# Fitting a nanobody to a DUF2344 protein

The surface this nanobody covered was mostly loops, with a short stretch of strand and the edge of a helix. It belonged to a DUF2344 domain-containing protein from Planctomycetia, and the sequence used may represent just one domain. All structures and binding effects described here were predicted by a model, and none was measured in an experiment.

Target sequence: MFGDKLRFRFAKTGTLRLLSHHDLMRCLERMLRRAALPFKSTAGFHPGPRVVFALSLPLGVEGLDEVVEIEFLKELDAAETLAALRAQAPLGLDFTRVSVVPMRATGTPRRIAYRLPVPDDRADALRERCDEVMAQDKVWVERLRPNPKRLNIRPYLRTVTVAEGHLVLDLWVTGTGTARADELLKLLNATDLVEAGAVVARTTVELRDEVDRTTTDPADVPPDGPADALPLDPATVATLTQSHKEDDSPAPALGPVVE

Starting nanobody: QVQLVETGGGLVQPGGSLRLSCTASGFHFGFAYMNWVRQAPGKGLEWLSSISDEEGYTLYADSVKGRFTISRDNAKNTLYLQMNSLQPDDTAVYFCAKSEGFSGGGDFDYWGQGTQVTVSS

Here is the predicted structure of the unmutated complex.
């Protein structure tokens, strides 16, 4: 018997922005079970719902239109399934849209956008800095994870600006890379805003299979091929490693599990 | 058709190093969560390390943290495991595995055939 694959859009906001990816997965499983939805289970040592996120959300960043795909054992009414899932969601997790997608479909991102509130007295200086960065032919960052390297992120920068009281980071996403919000905030001298309590939100996750090609400029496309990269010297790696925080995602378990 | 092919295993003396590779095809590698898992003779599967999609977050089992380094080259569709300070109890078949996301339940849909690593004096 064939089931449906449903693609959900959801928001993860407020204190839930601090929920790890692992804890989000556990939360989603509890919601699916409480809603009595007939999800397809994985085949691992600890079976759970077969769930795929289009792109991971950085810890501490709000997501306003994130993508998750869930496989079910039956054909389901999408609107009823959305309503059932929403009824089980905790405060700060809101499932907003749903579509049926082919079982073989994969939600592949092509563009993401972030925003960050900017105080009025910082807006002009930050806008000037954005203009300086966007005018450069190459924009180098030092990236430690997964591998230490210098990376030219300029091809990923679609729009970087200040508009309507917000820093806006509109970025291309490719199979070989993208620009990261934390790297851009450091480059733009804006990390102090987050340290003072401003919250970065990802407002947009645009998927390749959801782009309306009849209204999209054909030249408005992600870069082709990998970005330029250079080795990062050992002294710089040592300095950045001293200040780098550990990844806080939990390790998967492969042995018997006490529930 | 998803394929994962591990290479780089072999015989090494204690304290030695090896670098394993896993070449992937049949899926969008850069958006996939990738894993290394091993199976020692007569033992069950042991998860070693995971690497996330574009954000590049890495996780390590306590038994290998500080000695093993996971990495990926999305332009070459290749996953790596650098193994240093190898000891006899690291002797195992090493597998790369694709998962649908970080999963505490060992949700590995596709596996390679594995490559043998033997640490012996």
């Amino acid at each position: 018997m064939f089931g449906d694959k449903l693609r959900f859009r959801f928001a993860k906001t407020g204190t839930l922005r601090l929920l790890s990816h692992h804890d989000l997965m556990r939360c989603l499983e509890r919601m699916l079970r409480r809603a009595a939805l007939p999800f397809k289970s994985t085949a691992g040592f600890h079976p759970g719902p077969r769930v795929v996120f289009a792109l991971s959300l950085p810890l501490g960043v709000e997501g306003l239109d994130e993508v998750v795909e869930i496989e079910f054992l039956k054909e389901l009414d999408a609107a009823e399934t959305l309503a059932a899932l929403r009824a089980q969601a905790p405060l700060g997790l809101d499932f907003t849209r749903v579509s049926v997608v082919p079982m073989r479909a994969t939600g592949t991102p092509r563009r993401i956008a972030y925003r960050l509130p900017v105080p009025d007295d910082r807006a002009d200086a930050l806008r000037e800095r954005c203009d300086e960065v966007m005018a450069q032919d190459k924009v180098w960052v030092e990236r430690l994870r997964p591998n230490p390297k210098r990376l030219n992120i300029r091809p990923y920068l679609r729009t970087v600006t200040v508009a309507e009281g917000h820093l806006v980071l509109d970025l291309w996403v490719t199979g070989t890379g993208t620009a990261r919000a934390d790297e851009l905030l450091k480059l733009l001298n804006a990390t102090d805003l987050v340290e003072a309590g401003a919250v970065v939100a990802r407002t947009t996750v645009e998927l390749r299979d959801e782009v309306d090609r009849t209204t999209t400029d054909p030249a408005d496309v992600p870069p082709d091929g990998p970005a330029d990269a250079l080795p990062l010297d050992p002294a710089t790696v040592a300095t950045l490693t001293q200040s780098h925080k550990e990844d806080d995602s939990p390790a998967p378990a492969l042995g018997p599990v006490v529930e | 058709q998803v394929q994962l092919v591990e290479t780089g295993g072999g015989l090494v003396q204690p304290g030695g190093s090896l670098r394993l590779s896993c070449t992937a095809s049949g899926f969008h590698f850069g958006f996939a969560y990738m894993n290394w898992v091993r199976q020692a003779p007569g033992k069950g599967l042991e998860w070693l390390s995971s690497i996330s999609d574009e954000e590049g977050y890495t996780l390590y089992a306590d038994s290998v943290k500080g000695r093993f380094t996971i990495s990926r080259d999305n332009a070459k569709n290749t996953l790596y495991l650098q193994m240093n300070s190898l000891q006899p109890d690291d002797t195992a078949v090493y597998f790369c595995a694709k998962s649908e996301g970080f999963s505490g339940g060992g949700d590995f849909d596709y596996w390679g055939q594995g490559t043998q690593v033997t640490v012996s004096s």

Numbering runs sequentially along each chain, without an antibody scheme. Every change was made to the nanobody, and each round was built on and compared with the reference, the best design so far.

## The CDR loops around target Ser56, Arg145 and the strand

Round 1 put phenylalanine in place of Tyr33 and glycine in place of Tyr57, for a large predicted loss. Tyr33, in CDR1, had only grazed target His21 and Ser56, while Tyr57, in CDR2, had rested against target Arg145 and hydrogen-bonded to it. Glycine has no side chain to do either job, which may have mattered, but the variant could not be placed reliably.

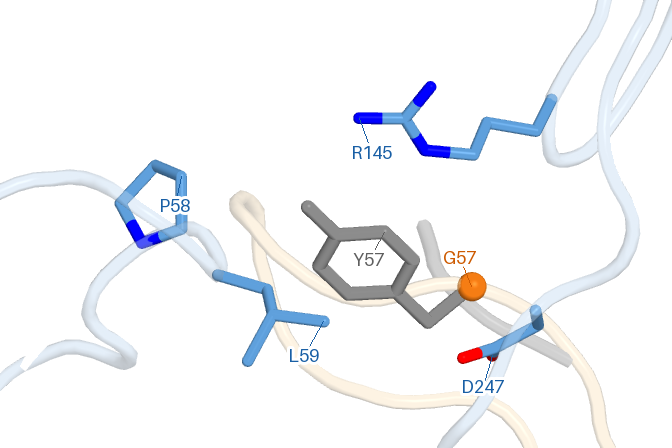
Glycine in place of Tyr57, overlaid on the earlier pose near target Pro58, Arg145 and Asp247, with the old side chain gray, the new residue orange and the target's residues blue. Here and below, any dashes link polar atoms that lie close in one sampled model; the text follows the consensus of the predictions, so the two can differ.

With histidine in place of Asp53 and phenylalanine in place of Glu100, round 2 had a negative predicted effect. Asp53, in CDR2, had hydrogen-bonded to both the backbone and side chain of target Ser56, and Glu100, in CDR3, had leaned on target Val52. No dependable pose emerged. Either ring may have fitted poorly where a smaller acid had been.

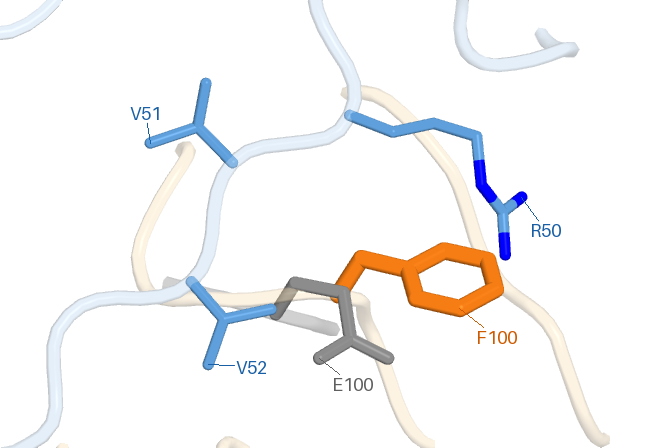
Phenylalanine in place of Glu100, beside target Arg50, Val51 and Val52.

Round 3 tried valine in place of Tyr33 and glutamate in place of Gly105, and the predicted effect was about neutral. Valine only brushed target Leu254. In CDR3, a backbone hydrogen bond with target His46 gave way to packing against target His46 and Pro256. The pose shifted, adding salt bridges to target Arg50 and Arg180 and a backbone bond with target Val51, so gains may have offset losses. The starting design remained the reference.

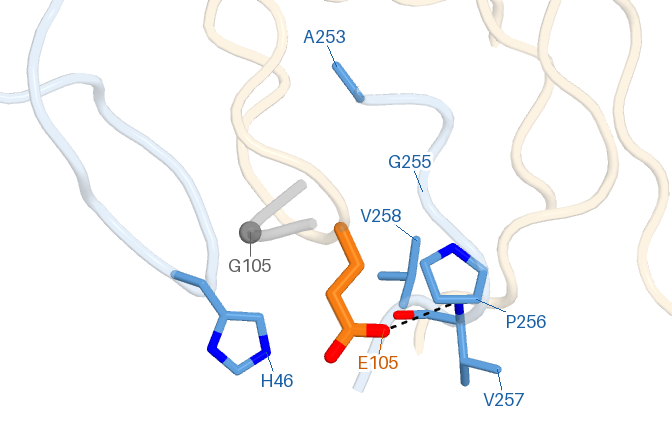
Glutamate in place of Gly105, near target His46 and Pro256.

Lysine in place of Tyr33 and asparagine in place of Tyr57 brought a large predicted loss in round 4, with no reliable pose. Asparagine lacks the broad ring that had met target Arg145, and lysine added positive charge facing an arginine-bearing site. Either could have been responsible.

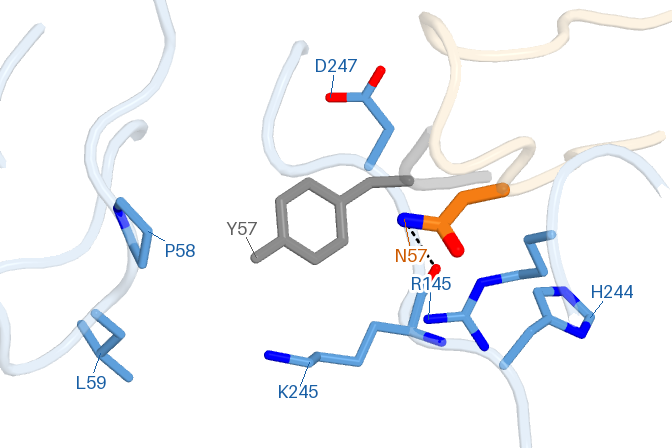
Asparagine in place of Tyr57, near target Pro58, Arg145 and Asp247.

Round 5 combined threonine in place of Ser50 with serine in place of Phe102, and the predicted effect was positive. Binder position 50, in CDR2, stayed in faint contact with target Pro252. In CDR3, Phe102 had merely skimmed target His21 and Met25, whereas Ser102 settled against target Phe53 and hydrogen-bonded to its backbone. The serine's own backbone bonded with target His21 and Val51. A small residue probably let the loop reach the strand, although this change was not tested alone. Both changes entered the reference.

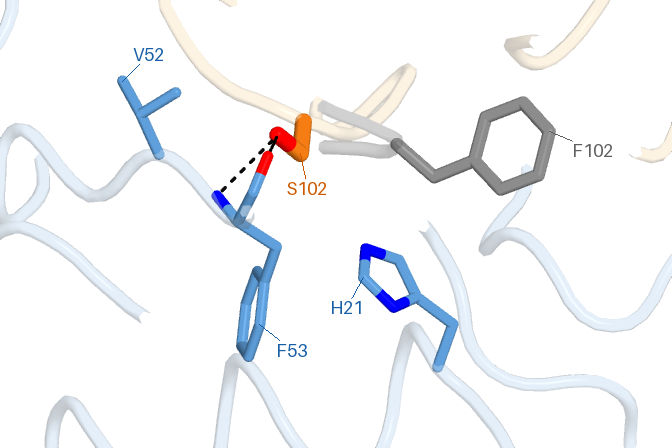
Serine in place of Phe102, with the old binder overlaid on the new pose beside target His21, Val52 and Phe53.

## The target's C-terminal stretch and the patch facing CDR1

In round 6, methionine in place of Leu59 made little predicted difference and was not kept. Both side chains lay against target Ala251, suggesting that either flexible, nonpolar residue could serve at this CDR2 position.

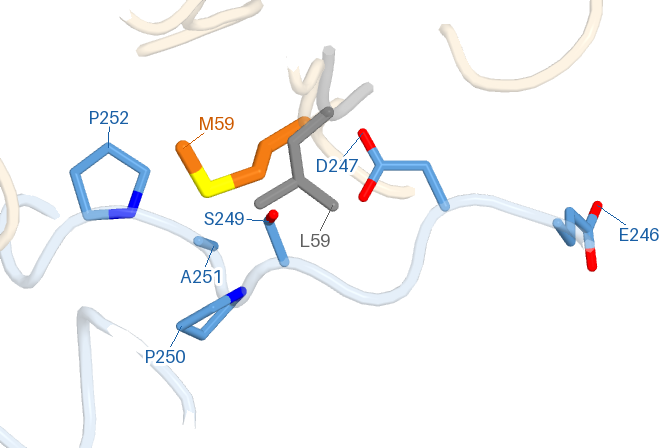
Methionine in place of Leu59, alongside target Ser249, Pro250, Ala251 and Pro252.

Asparagine in place of Phe31 gave a predicted loss in round 7. This CDR1 ring had nestled among target Leu55, Thr108, Pro109, Val173 and Gly175. Asparagine made only glancing contacts nearby, and was probably too small and polar for that largely nonpolar patch. Elsewhere, packing against target Phe45 and Ala251 disappeared, though other contacts formed.

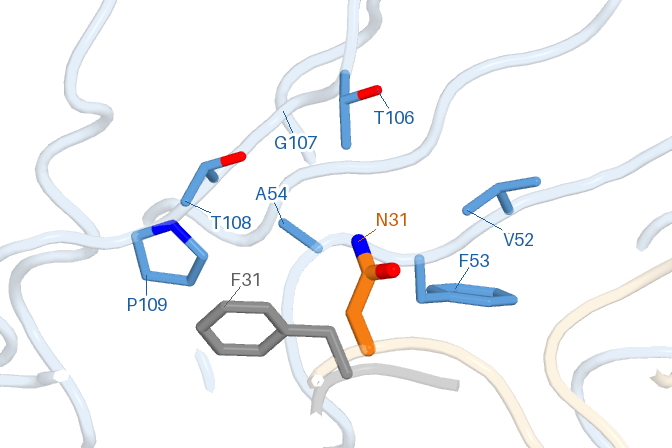
Asparagine in place of Phe31, near target Ala54, Thr106, Thr108 and Pro109.

Round 8 put leucine in place of Phe108 and produced a predicted gain. This CDR3 residue hardly met the target in either form, grazing its Ala43 before and its Leu254 afterward. The pose shifted, bringing binder Glu55 against target Arg180 and taking binder Tyr57 off target Asp247. The contacts did not clearly explain the gain. Leu108 was carried forward.

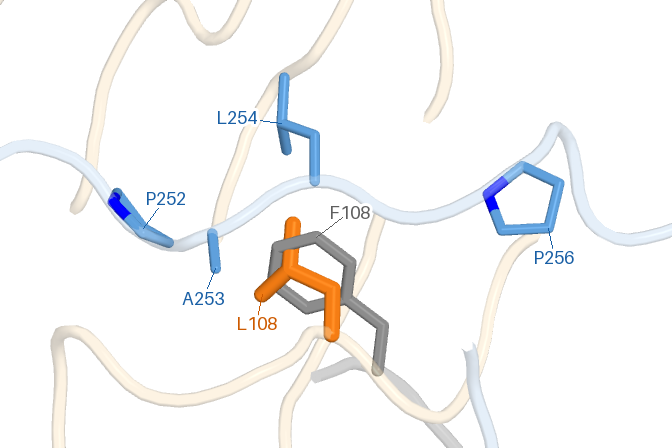
Leucine in place of Phe108, near target Pro252, Ala253, Leu254 and Pro256.

For arginine in place of Gly30, in round 9, the predicted effect was strongly negative. The CDR1 glycine had sat just within reach of target Gly175, and the variant had no trustworthy pose. The loop may have lacked room for a side chain, or needed a backbone shape that glycine adopts easily.

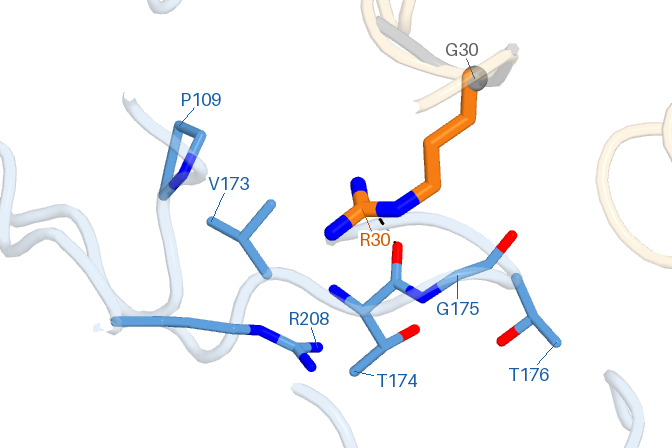
Arginine in place of Gly30, near target Thr174, Gly175, Thr176 and Arg208.

Round 10 paired leucine in place of His28 with tryptophan in place of Tyr57, at a large predicted loss. His28, in CDR1, had rested on target Thr106, and Tyr57 on target Arg145. Tryptophan is aromatic but bulkier than tyrosine and lacks its hydroxyl. With two changes and an uncertain pose, the cause stayed unresolved.

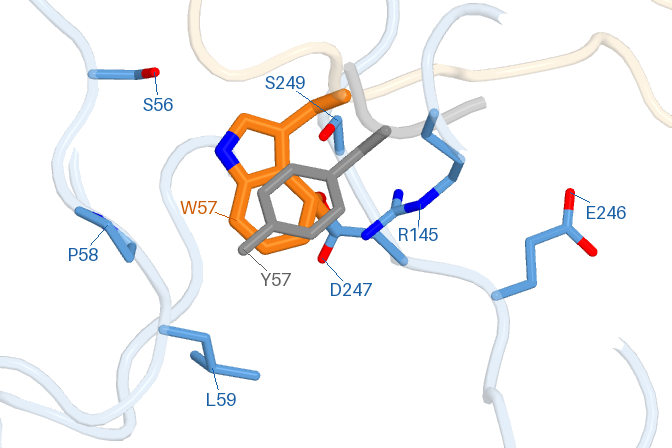
Tryptophan in place of Tyr57, near target Ser56, Pro58, Arg145 and Asp247.

## The target loop from Val173 to Arg180

Round 11 introduced isoleucine in place of Glu54 and proline in place of Gly105, for a large predicted gain. In CDR2, Glu54 had formed salt bridges with target Arg143 and Arg180. Isoleucine gave these up, along with a hydrogen bond to target Thr178, but kept the backbone bond to Arg180. It also extended the packing from target Gly177 and Thr178 to Leu55 and Gly175.

In CDR3, proline lay against target Phe45, where glycine had only skimmed target His22 and Ala253. As the pose shifted, binder Glu55 took up a salt bridge with target Arg180, and binder Tyr33 hydrogen-bonded to target Ser56. Added nonpolar contact and a stiffer CDR3 may both have helped. The two changes joined the reference together.

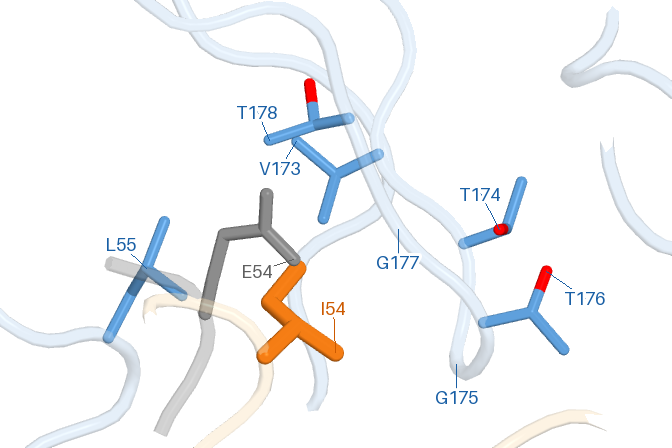
Isoleucine in place of Glu54, beside target Leu55, Gly175, Gly177 and Thr178.

Glycine in place of Phe31 had a strongly negative predicted effect in round 12. It removed the ring that had spanned target Leu55, Thr108, Pro109 and Val173 through Gly175, and no reliable pose remained. As with asparagine, the patch seemed to need a large side chain.

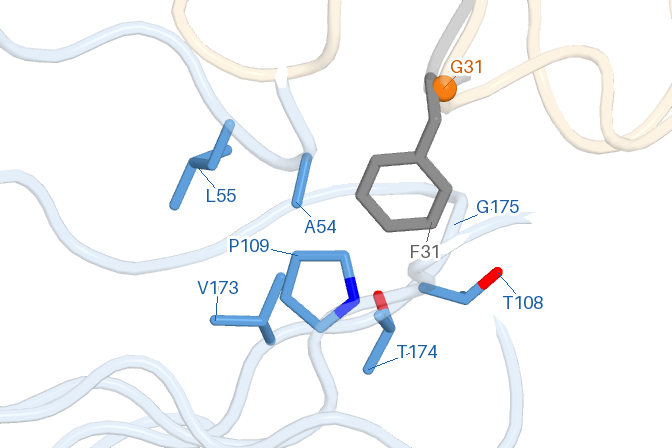
Glycine in place of Phe31, facing target Leu55, Thr108, Pro109 and Val173.

Round 13 tested serine in place of Gly30, and the predicted loss was large. Serine pressed against target Gly175, which glycine had scarcely reached, and hydrogen-bonded to its backbone. However, binder Tyr33, Glu55 and Tyr57 all lost contacts with target Ser56. Even a small side chain here apparently disturbed the wider fit, despite new contacts with target Ala251 and Arg50.

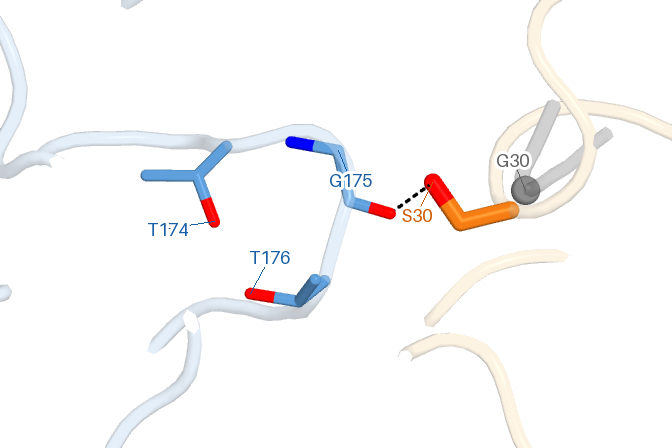
Serine in place of Gly30, next to target Thr174, Gly175 and Thr176.

Tryptophan in place of Phe31 left the prediction essentially unchanged in round 14. The larger ring covered the same patch apart from target Leu55, suggesting that another aromatic face could do the job. The reference kept phenylalanine.

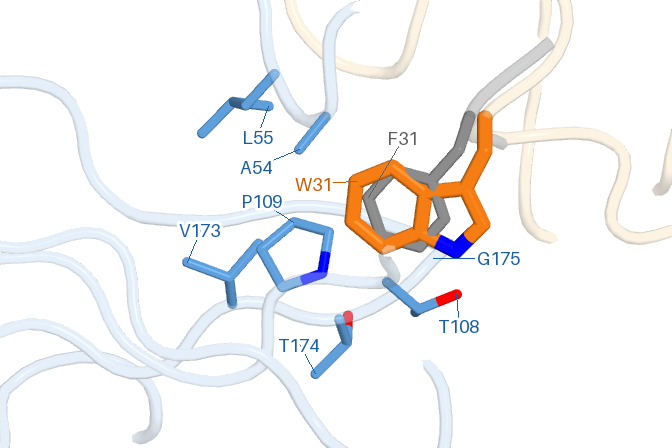
Tryptophan in place of Phe31, among target Thr108, Pro109, Val173 and Gly175.

In round 15, tyrosine in place of Phe31 and asparagine in place of Asp53 led to a large predicted loss. Tyrosine added hydrogen bonds to target Gly175 and Arg208 but left target Leu55 and Val173. Asparagine bonded to the backbone of target Ala54 instead of to Ser56, and in the shifted pose binder Tyr33 lost its bond to that serine too. Disruption around Ser56 was a plausible cause, though the added hydroxyl could also have contributed.

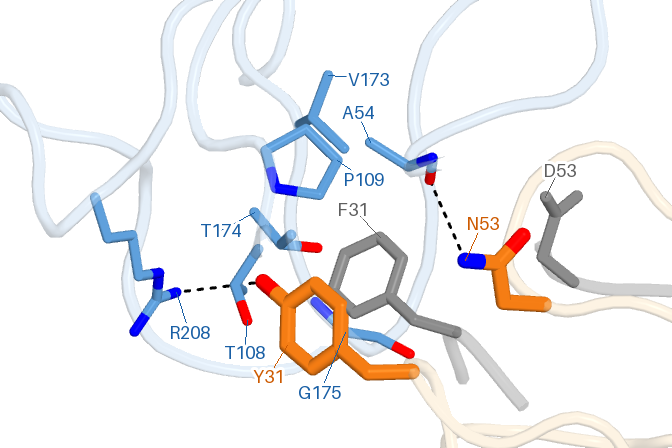
Tyrosine in place of Phe31 and asparagine in place of Asp53, with target Ala54, Pro109, Gly175 and Arg208.

## CDR3 along the target strand

The predicted effect of phenylalanine in place of Gly101, in round 16, was negative. Glycine had lightly touched target Val51 and Val52, while the ring lay against target Thr42, Arg50, Val51 and Glu71. Binder Glu100, however, lost its salt bridge with target Arg50, and binder Ser102 lost its bond to target His21 and its packing against target Phe53. The bulk seemed to displace its neighbors.

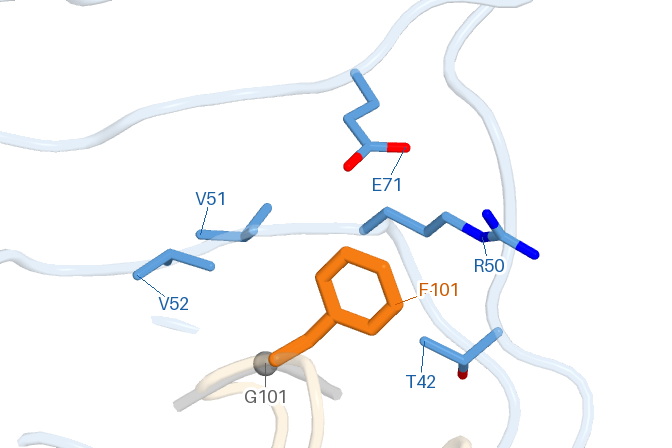
Phenylalanine in place of Gly101, among target Thr42, Arg50, Val51 and Glu71.

Round 17 put leucine in place of Ser102 and valine in place of Gly106, giving a predicted loss. Leucine met target Met25 but forfeited the hydrogen bonds to target His21, Val51 and Phe53, resembling the earlier phenylalanine. Valine lost glycine's backbone bond with target Gly44. Either larger side chain may have held CDR3 away from the target's backbone.

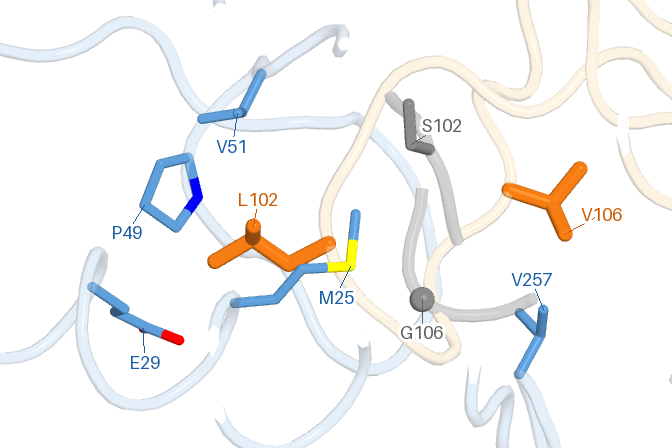
Leucine in place of Ser102 and valine in place of Gly106, with the old binder overlaid on the new pose near target Met25, Pro49 and Val51.

## The whole interface

The best design was the reference from round 11, a large predicted gain over the start with a confidently modelled interface. It carried Thr50, Ile54, Ser102, Pro105 and Leu108.

Final nanobody: QVQLVETGGGLVQPGGSLRLSCTASGFHFGFAYMNWVRQAPGKGLEWLSTISDIEGYTLYADSVKGRFTISRDNAKNTLYLQMNSLQPDDTAVYFCAKSEGSSGPGDLDYWGQGTQVTVSS

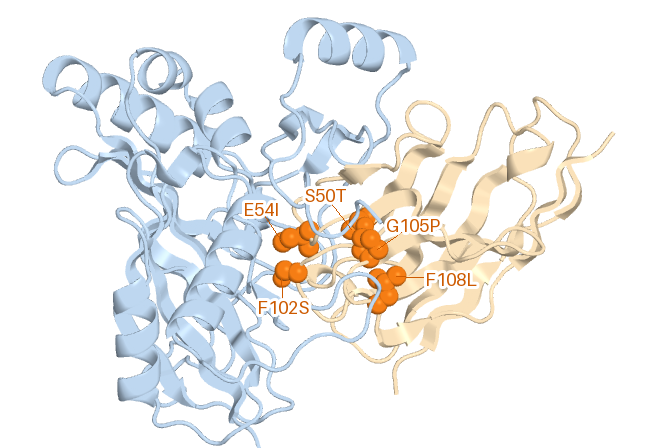
The final complex, with the target pale blue, the binder pale orange and side chains that differ from the start as orange spheres.

In CDR1, the predictions favored phenylalanine or tryptophan at position 31, covering the patch around target Pro109 and Val173, with glycine at position 30. In CDR2, they favored designs with Asp53 bonded to target Ser56, nonpolar Ile54 against target Leu55, acidic Glu55 paired with target Arg145 and Arg180, and Tyr57 against Arg145. In CDR3, they favored Glu100 by target Arg50, small residues at 101, 102 and 106 that left room for backbone hydrogen bonds, and Pro105 against target Phe45. Leucine was preferred to phenylalanine at binder position 108, for unclear reasons.

Of these preferences, only those at binder positions 30, 31, 101 and 108 were isolated by single changes. The predictions argued against adding a side chain at 30, shrinking 31, crowding CDR3 along the strand, or buying a new local contact at the expense of those around target Ser56.